The target is a SpoVT-AbrB domain-containing protein from Pseudoalteromonas.

Target sequence: MFFKTTVWSSGKPNNITGAGFGIRIPKEIKENIFSEQWGHVLIKTNNHSFKVDITPGFWNKCNELRNPQIGLWLIENKLNHWKSGFPSEVGVEYLGSQDFKLTTI

Starting nanobody, numbered sequentially along the chain: EVQLVESGGGLVQPGGSLRLSCAASGGTFSNSSMGWFRQAPGKEREFVAAITLLEGRTAYADSVKGRFTISADNSKNTAYLQMNSLKPEDTAVYYCAKFSYESGADWGQGTLVTVSS

Folding the sequences together gives this model.
């Protein structure tokens, strides 16, 4: 199942390590796909597979999956920079269970 | 704007079968999926199954794996959910949805499935 996300970054992200990056999950996807019983999701790329922890902040405040491995993928694909107000976009495929694949649009 | 029309809901005994259909009024096939969600009384809407329209990749909720099969016929712009070995806990309103990178989500109005002896 395909959906689009936007890139999130902290105030001072690390453009070498990928720390301080994530993706914003659309509220509709969070409400209809994600479970509060999940402690993590499995994120897949063409080259890697890695776990991303789901924090209480994901449910209570912001719909963001944050992980340095997401940041490294963004850097590799030149998605770690954008014009203010126009964040980079990431395609996502839900694969079932707790598994999601990142794609460039 | 994509309109979705669901059909095939009804009353069925435990162990029975139903086939749901969802006809879409346009939209694209690239970077697009169709799927089914369900909402039982007093519960949140939950994912059931989805299929990518060009690639034919499927995903299923654990609770329906091996019992439900999703398919699509792009020539008819229609998705199908074959529901076998139905259980009382499958009782819900079933919603069709279409997802794409470009237009986000479109939803059907829902069709009631009741599994009762």
């Amino acid at each position: 199942m395909f959906f689009k996300t936007t890139v999130w970054s902290s105030g001072k992200p690390n453009n070498i390590t990928g720390a301080g990056f994530g993706i914003r999950i659309p509220k509709e996807i969070k409400e209809n796909i994600f479970s509060e019983q999940w402690g993590h999701v499995l994120i897949k790329t063409n080259n890697h597979s890695f776990k991303v922890d789901i924090t209480p902040g994901f449910w209570n405040k912001c719909n963001e999956l944050r992980n340095p491995q997401i940041g490294l993928w963004l850097i590799e694909n030149k998605l770690n920079h954008w014009k203010s107000g126009f964040p980079s976009e990431v395609g996502v495929e839900y694969l079932g269970s707790q598994d999601f694949k990142l794609t460039t649009i | 704007e994509v309109q979705l029309v669901e059909s095939g809901g009804g009353l069925v005994q435990p162990g029975g079968s139903l086939r749901l259909s969802c006809a879409a009024s346009g939209g694209t096939f690239s970077n697009s999926s169709m799927g089914w969600f369900r909402q039982a009384p007093g519960k949140e809407r939950e994912f059931v199954a989805a299929i990518t329209l060009l690639e034919g990749r499927t995903a299923y909720a654990d609770s329906v794996k091996g019992r439900f099969t999703i398919s699509a016929d792009n020539s008819k712009n229609t998705a199908y959910l074959q529901m076998n070995s139905l259980k009382p806990e499958d009782t819900a309103v079933y919603y069709c949805a279409k997802f794409s990178y470009e237009s986000g989500a479109d939803w059907g109005q829902g069709t009631l499935v009741t599994v009762s002896s």

All structures and binding changes here are computed predictions, not measurements.

## Design 1: positions 33 and 101

The binder replacements are S to R at position 33 and Y to K at position 101. In CDR1, S33 touches target M1 and hydrogen-bonds to the F2 backbone. In CDR3, Y101 lies against target F2, F3, G91 and I105 and hydrogen-bonds to T103.

The predicted affinity falls far short of that of the current lead, the starting nanobody. No reliable binding arrangement emerges, perhaps because long, charged side chains suit these largely nonpolar surroundings poorly.

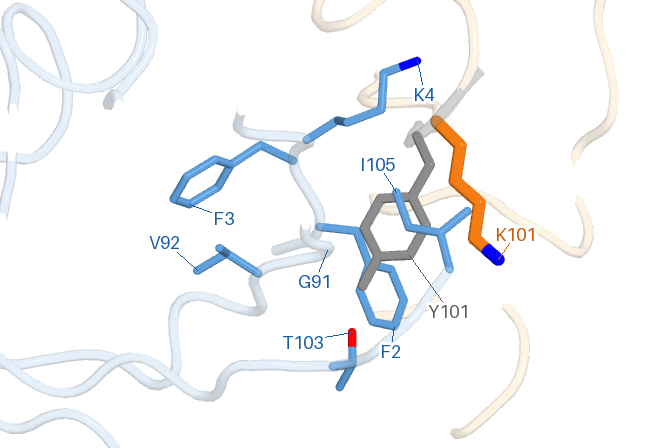
Y to K at position 101, overlaid on the earlier pose near target F2, F3 and I105, with the old side chain gray, the new one orange and target residues blue. Throughout, dashed lines are the polar contacts of just the one model drawn; only those that persist from model to model count as bonds in the text.

## Design 2: positions 53 and 101

This design has L to V at position 53 and Y to I at position 101. L53, in CDR2, has no lasting target contact, while Y101 covers target F2, F3 and I105.

Predicted affinity turns out much lower, and the binder's placement is uncertain. Losing the ring's contacts may matter, but the two effects cannot be separated.

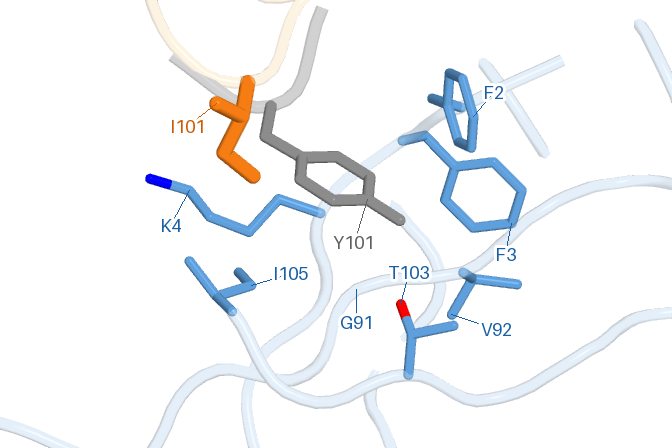
Y to I at position 101, overlaid on the earlier pose near target F2, F3 and I105.

## Design 3: positions 50 and 101

A to L at position 50 accompanies Y to Q at position 101. A50 rests against target M1, and Y101 against the neighboring F2 and F3.

Compared with the current lead, the pair produces far looser modelled binding, with no dependable pose. Leucine may crowd M1, and polar glutamine may be a poor partner for the target's phenylalanines.

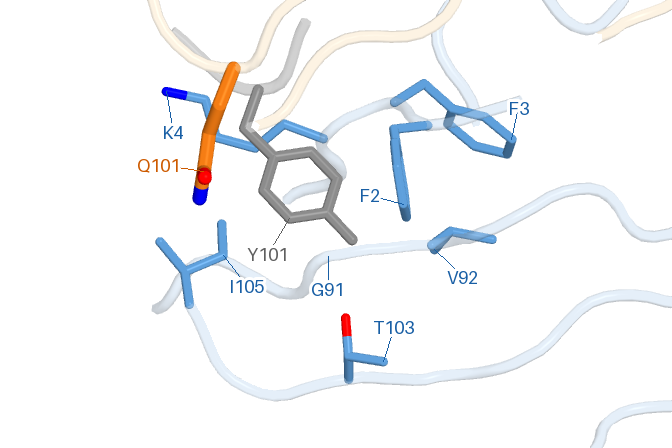
Y to Q at position 101, overlaid on the earlier pose near target F2, F3 and T103.

## Design 4: positions 55 and 101

The replacements are E to T at position 55 and Y to L at position 101. Both original residues touch target F2, with Y101 also reaching G91 and T103.

Introduced into the current lead, they produce a large predicted loss in binding. L101 keeps target F2, F3 and I105 and adds K4, but gives up G91 and T103, while T55 leaves F2. Binder T52 gains a hydrogen bond to target E93, and binder F37 loses M1. The lost contacts may outweigh the new ones.

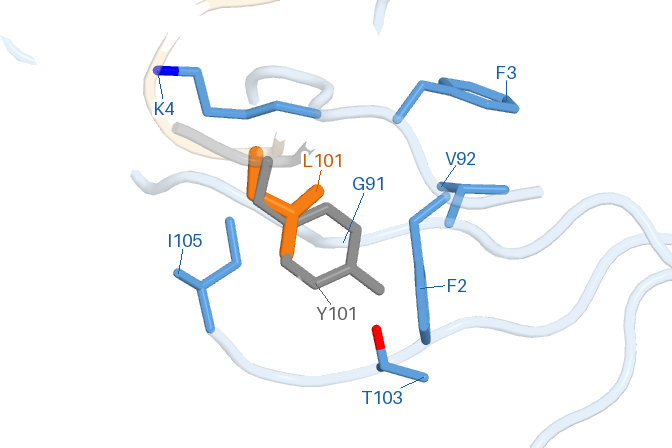
Y to L at position 101 beside target F2, F3, K4 and I105.

## Design 5: positions 101 and 103

This design combines Y to F at position 101 with S to A at position 103. Y101 hydrogen-bonds to target T103, whereas binder S103 has no settled contact.

The predicted affinity exceeds that of the current lead, and both replacements carry forward. F101 trades target G91 and T103 for contact with K4, including a backbone-to-backbone hydrogen bond. A103 meets target P26 and I29, and binder R57 lies closer against E93. Binder F37 and T52 lose target M1 and F2, respectively, and binder W107 loses its hydrogen bond to E28. Removing both hydroxyls plausibly lets CDR3 settle onto nonpolar surface, though neither replacement can take sole credit.

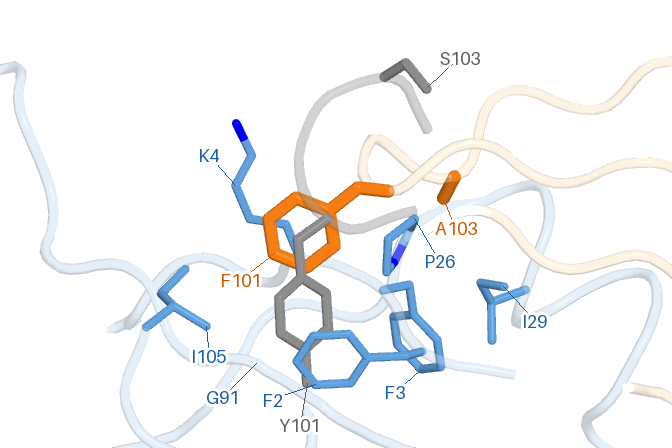
Y to F at position 101 and S to A at position 103, with target F3, K4, P26 and I29.

## Design 6: positions 57 and 101

R to I at position 57 joins F to Y at position 101. R57, in CDR2, forms a salt bridge with target E93, and F101 lies along target F2, F3 and K4.

Computed affinity comes out much lower, and no trustworthy complex is found. Isoleucine cannot form the salt bridge, and the restored hydroxyl may also unsettle CDR3.

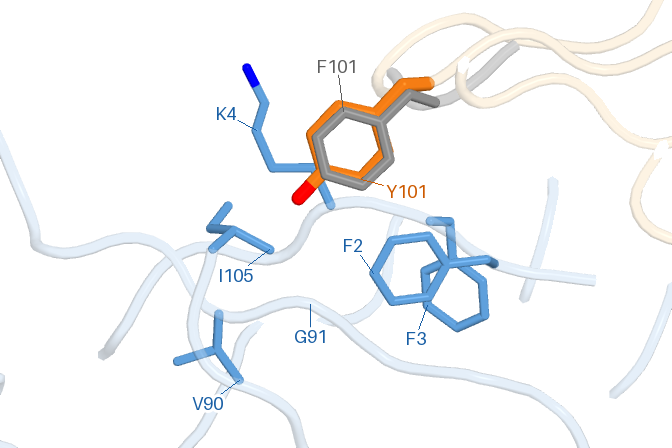
F to Y at position 101, overlaid on the earlier pose near target F2, F3 and K4.

## Design 7: positions 57 and 59

The replacements are R to N at position 57 and A to I at position 59. R57 pairs with target E93, and A59 touches Y94 and L95 on the same strand.

Against the current lead, predicted binding is far looser. N57 only grazes E93, while I59 keeps alanine's partners. Binder T52 and E55 regain target F2, but F101 shifts from K4 toward G91, losing its backbone bond, and A103 leaves P26. The missing salt bridge is a likely cause, though isoleucine's bulk may contribute.

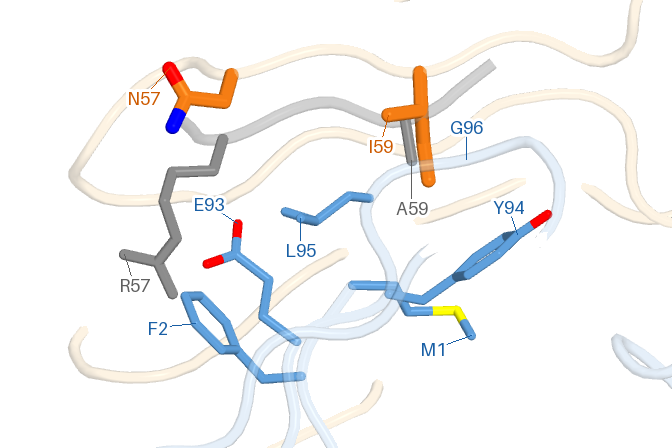
R to N at position 57 and A to I at position 59, with target E93, Y94 and L95.

## Design 8: positions 50 and 99

This design has A to V at position 50 and F to V at position 99. A50 and the CDR3 residue F99 both touch target M1, and F99 also reaches the helix at I29.

The pair causes a large computed loss in binding, leaving the pose unresolved. Valine may be too bulky at 50, or too short at 99 to span M1 and I29.

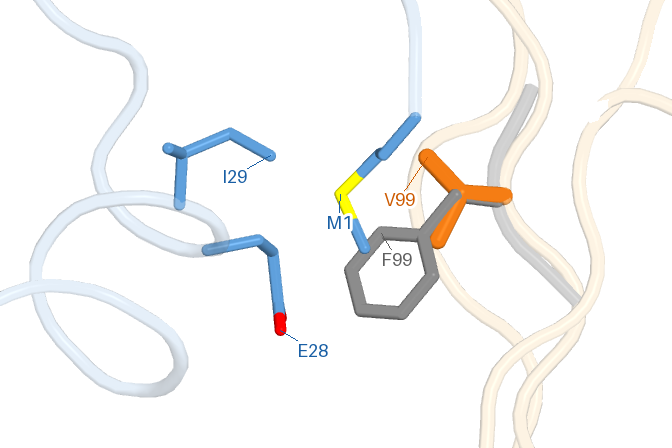
F to V at position 99, overlaid on the earlier pose near target M1, E28 and I29.

## Design 9: positions 99 and 101

F to I at position 99 comes with F to D at position 101. F99 contacts target M1 and I29, and F101 contacts F2, F3, K4 and I105.

The predicted affinity trails that of the current lead by a wide margin, with no reliable placement. Both rings are gone, and aspartate probably pays to shed water beside nonpolar residues, despite the nearby target K4.

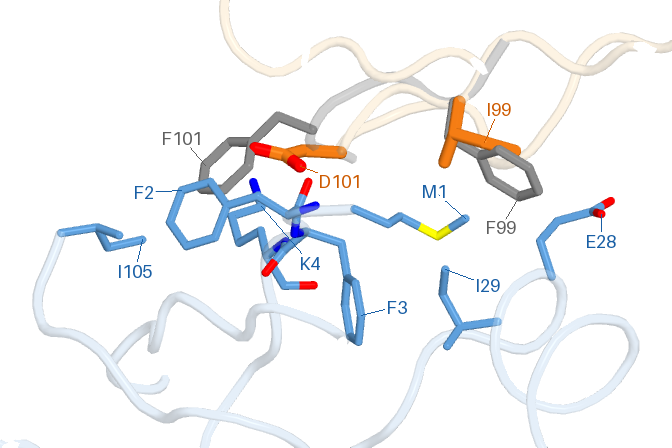
F to I at position 99 and F to D at position 101, overlaid on the earlier pose near target M1, F3 and I29.

## Design 10: positions 57 and 99

The replacements are R to F at position 57 and F to P at position 99. R57 supplies the salt bridge to target E93, and F99 spans target M1 and I29.

Modelled affinity turns out far lower, and the binder finds no clear seat. The charge pair is no longer possible, and proline may distort the base of CDR3.

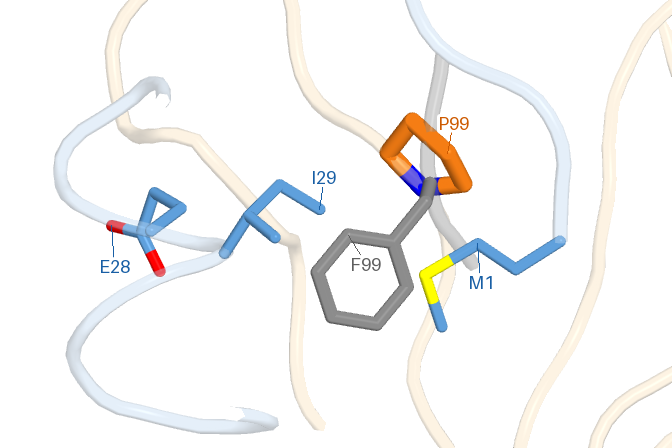
F to P at position 99, overlaid on the earlier pose near target M1, E28 and I29.

## Design 11: positions 55 and 104

This design pairs E to S at position 55 in CDR2 with G to K at position 104 in CDR3. Neither residue consistently touches the target in the current lead.

The pair produces tighter predicted binding, and this design becomes the current lead. Neither new residue makes a steady contact. Binder T52, however, gains hydrogen bonds to the backbone of target M1 and F2, while binder R57 comes near the like-charged target K101. Any benefit is probably indirect, through loop shape or overall charge, and cannot be assigned to either replacement.

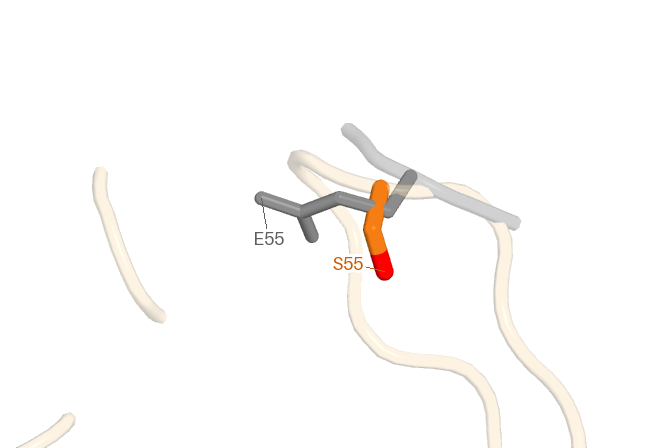
E to S at position 55, with no target residue close enough to be drawn.

## Design 12: positions 101 and 103

The replacements are F to Y at position 101 and A to S at position 103. F101 touches target F2, F3, K4 and I105, and A103 touches F3, P26 and I29.

Introduced into the current lead, they bring a large predicted loss in binding. Y101 keeps the K4 backbone bond but loses I105, S103 loses F3, and binder E102 leaves K4. This mirrors design 5 and suggests that one or both hydroxyls sit poorly on this nonpolar surface.

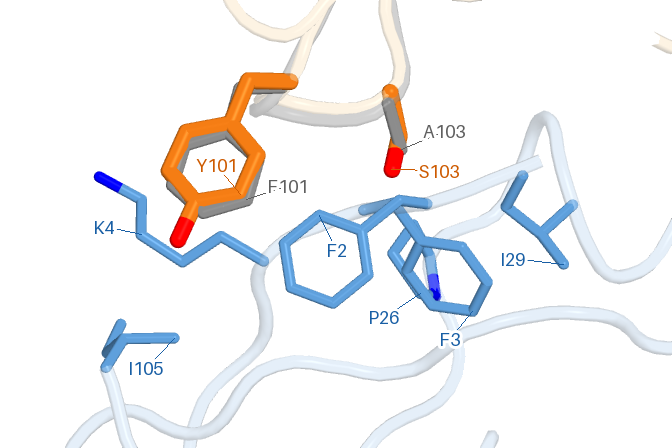
F to Y at position 101 and A to S at position 103, with target F3, P26, I29 and I105.

## Design 13: positions 33 and 101

S to Y at position 33 accompanies F to I at position 101. S33 touches target M1 and hydrogen-bonds to the F2 backbone, while F101 spans F2 to K4 and reaches I105.

The computed affinity is well below that of the current lead. Y33 keeps M1 but loses the hydrogen bond, and I101 loses only I105. Binder T52 loses its backbone bonds, R57 moves away from target K101, and D62 gains a hydrogen bond to target S97. The large tyrosine may displace the binder from the target's first residues.

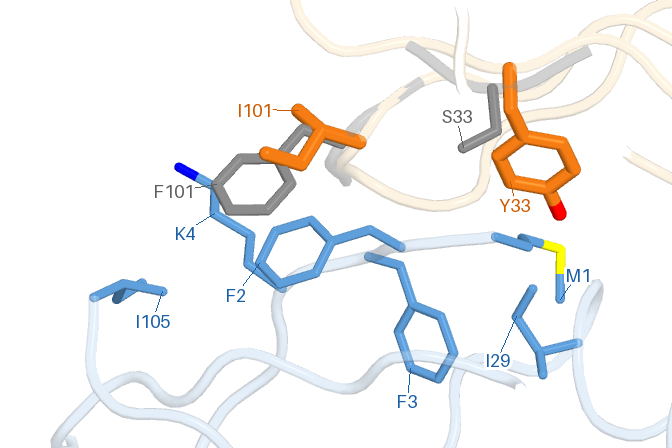
S to Y at position 33 and F to I at position 101, with target M1, F2, F3 and K4.

## Design 14: positions 100 and 101

This design has S to T at position 100 and F to I at position 101. S100 only brushes target F3, which F101 contacts along with F2, K4 and I105.

Predicted affinity is essentially unchanged, so the current lead stays. T100 brushes F2, and binder R57 moves away from target K101. I101 loses I105 but keeps its other partners and the K4 backbone bond. Its apparent tolerance here points to Y33 as the main problem in design 13.

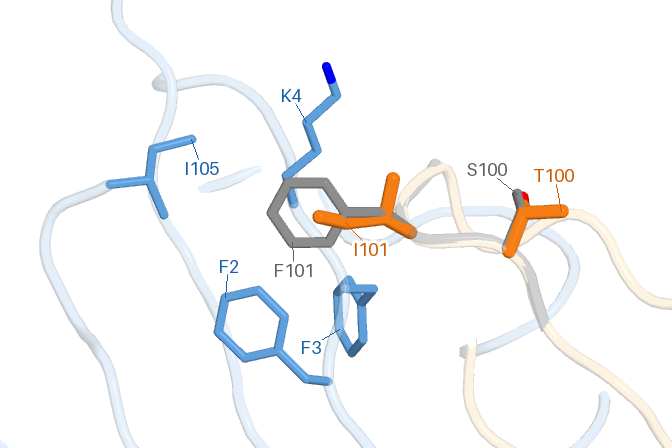
S to T at position 100 and F to I at position 101, with target F2, F3 and K4.

## Design 15: positions 54 and 101

L to S at position 54 joins F to I at position 101. L54 makes no regular target contact, while F101 lies along target F2 to K4 and against I105.

Compared with the current lead, the pair gives roughly equivalent modelled binding. S54 stays clear, and binder T52 gains a hydrogen bond to target E93. I101 loses F3 and I105 but retains F2 and the K4 backbone bond, which may be enough in this lead.

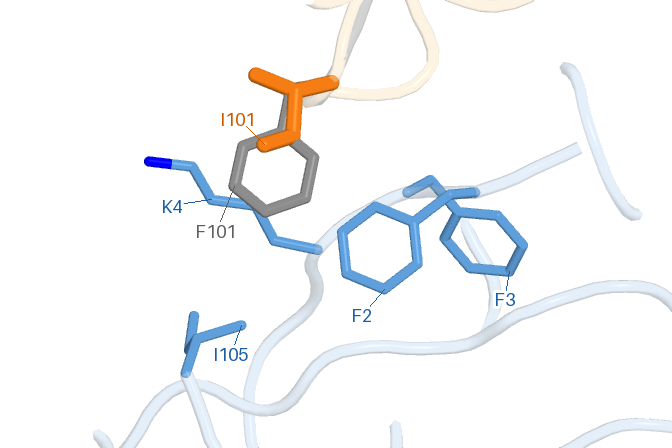
F to I at position 101 beside target F2, F3, K4 and I105.

## Design 16: positions 31 and 101

The replacements are N to T at position 31 and F to I at position 101. N31, in CDR1, skims target F2, which F101 contacts along with F3, K4 and I105.

They produce little net change in predicted binding. T31 has no steady contact, and I101 keeps all but I105. Binder S32 and T52 gain hydrogen bonds to the target's F2 backbone and E93, respectively, while F99 loses E28 and I29. These shifts may offset each other.

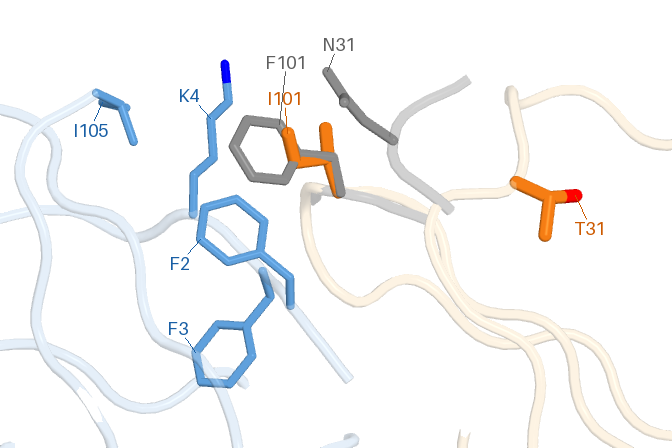
N to T at position 31 and F to I at position 101, with target F2, F3 and K4.

## Design 17: positions 28 and 101

This design combines T to S at position 28 with F to I at position 101. T28, in CDR1, has no persistent contact, while F101 touches target F2, F3, K4 and I105.

The predicted affinity about equals that of the current lead. S28 remains uninvolved, I101 holds F2 and K4 with the backbone bond, and binder T52 bonds to target E93. The ring again appears dispensable in this background.

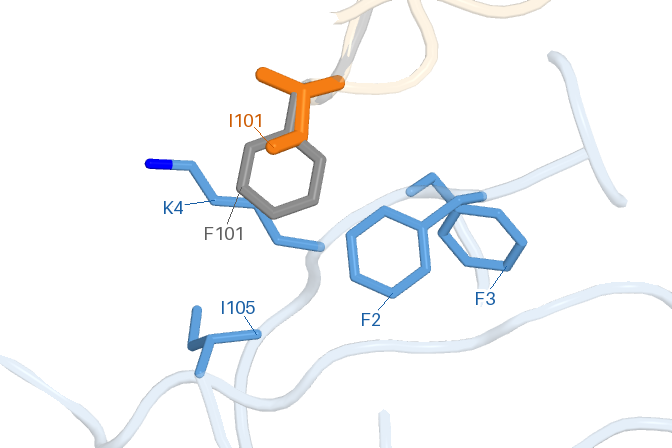
F to I at position 101 next to target F2, F3, K4 and I105.

## Design 18: positions 31 and 101

N to Q at position 31 comes with F to V at position 101. N31 lightly touches target F2, and F101 covers F2 to K4 and I105.

Computed affinity turns out about the same. Q31 still skims F2, and V101 keeps F2, K4 and the backbone bond while losing F3 and I105. Binder T52 gains the E93 bond, and E102 leaves target K4. Valine, like isoleucine, favors an extended backbone, which may preserve the pairing with K4.

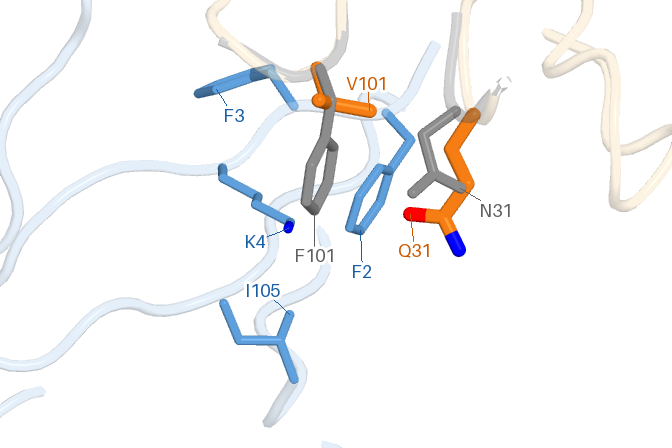
N to Q at position 31 and F to V at position 101, with target F2, F3 and K4.

## What the predictions favor

Design 11 is the best overall, with a confidently modelled interface and better predicted binding than the start. It carries E to S at position 55, Y to F at position 101, S to A at position 103 and G to K at position 104.

Final sequence: EVQLVESGGGLVQPGGSLRLSCAASGGTFSNSSMGWFRQAPGKEREFVAAITLLSGRTAYADSVKGRFTISADNSKNTAYLQMNSLKPEDTAVYYCAKFSFEAKADWGQGTLVTVSS

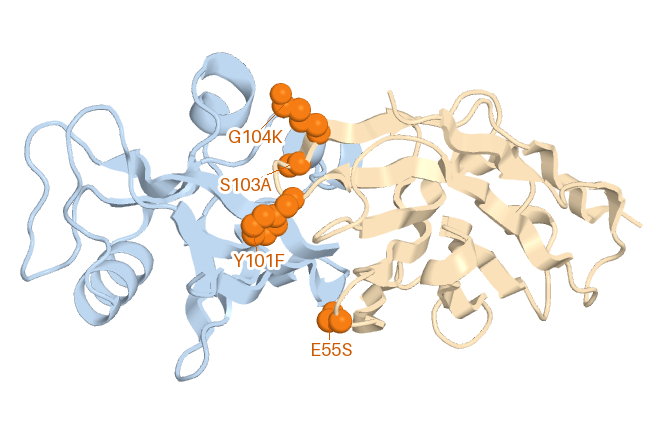
The final complex, with the target pale blue, the binder pale orange and side chains that differ from the start as orange spheres.

The predictions favor a binder that grips the target's first strand, M1 to K4. Small residues suit the space around M1, with binder S33 and T52 hydrogen-bonding to the target backbone and A50 alongside. Position 101 favors a nonpolar side chain and a backbone bond to target K4. Phenylalanine serves, and isoleucine or valine does about as well in the final background, although isoleucine and leucine fare poorly in paired replacements on the starting nanobody.

On the target's helix side, the predictions favor keeping F99 against M1 and I29, and A103 against P26 and I29. Binder framework residues F37, R45, F47 and W107, never varied, cover target N32 and I33. On the other flank, they favor keeping R57 paired with target E93. Binder positions 28, 31, 54 and 100 appear to tolerate the replacements tried.

They disfavor extra bulk at 33 or 50, loss of R57 or F99, charged or polar residues at 101, and restoring Y101 and S103 together. Because every replacement comes in a pair, these preferences for individual positions remain inferences.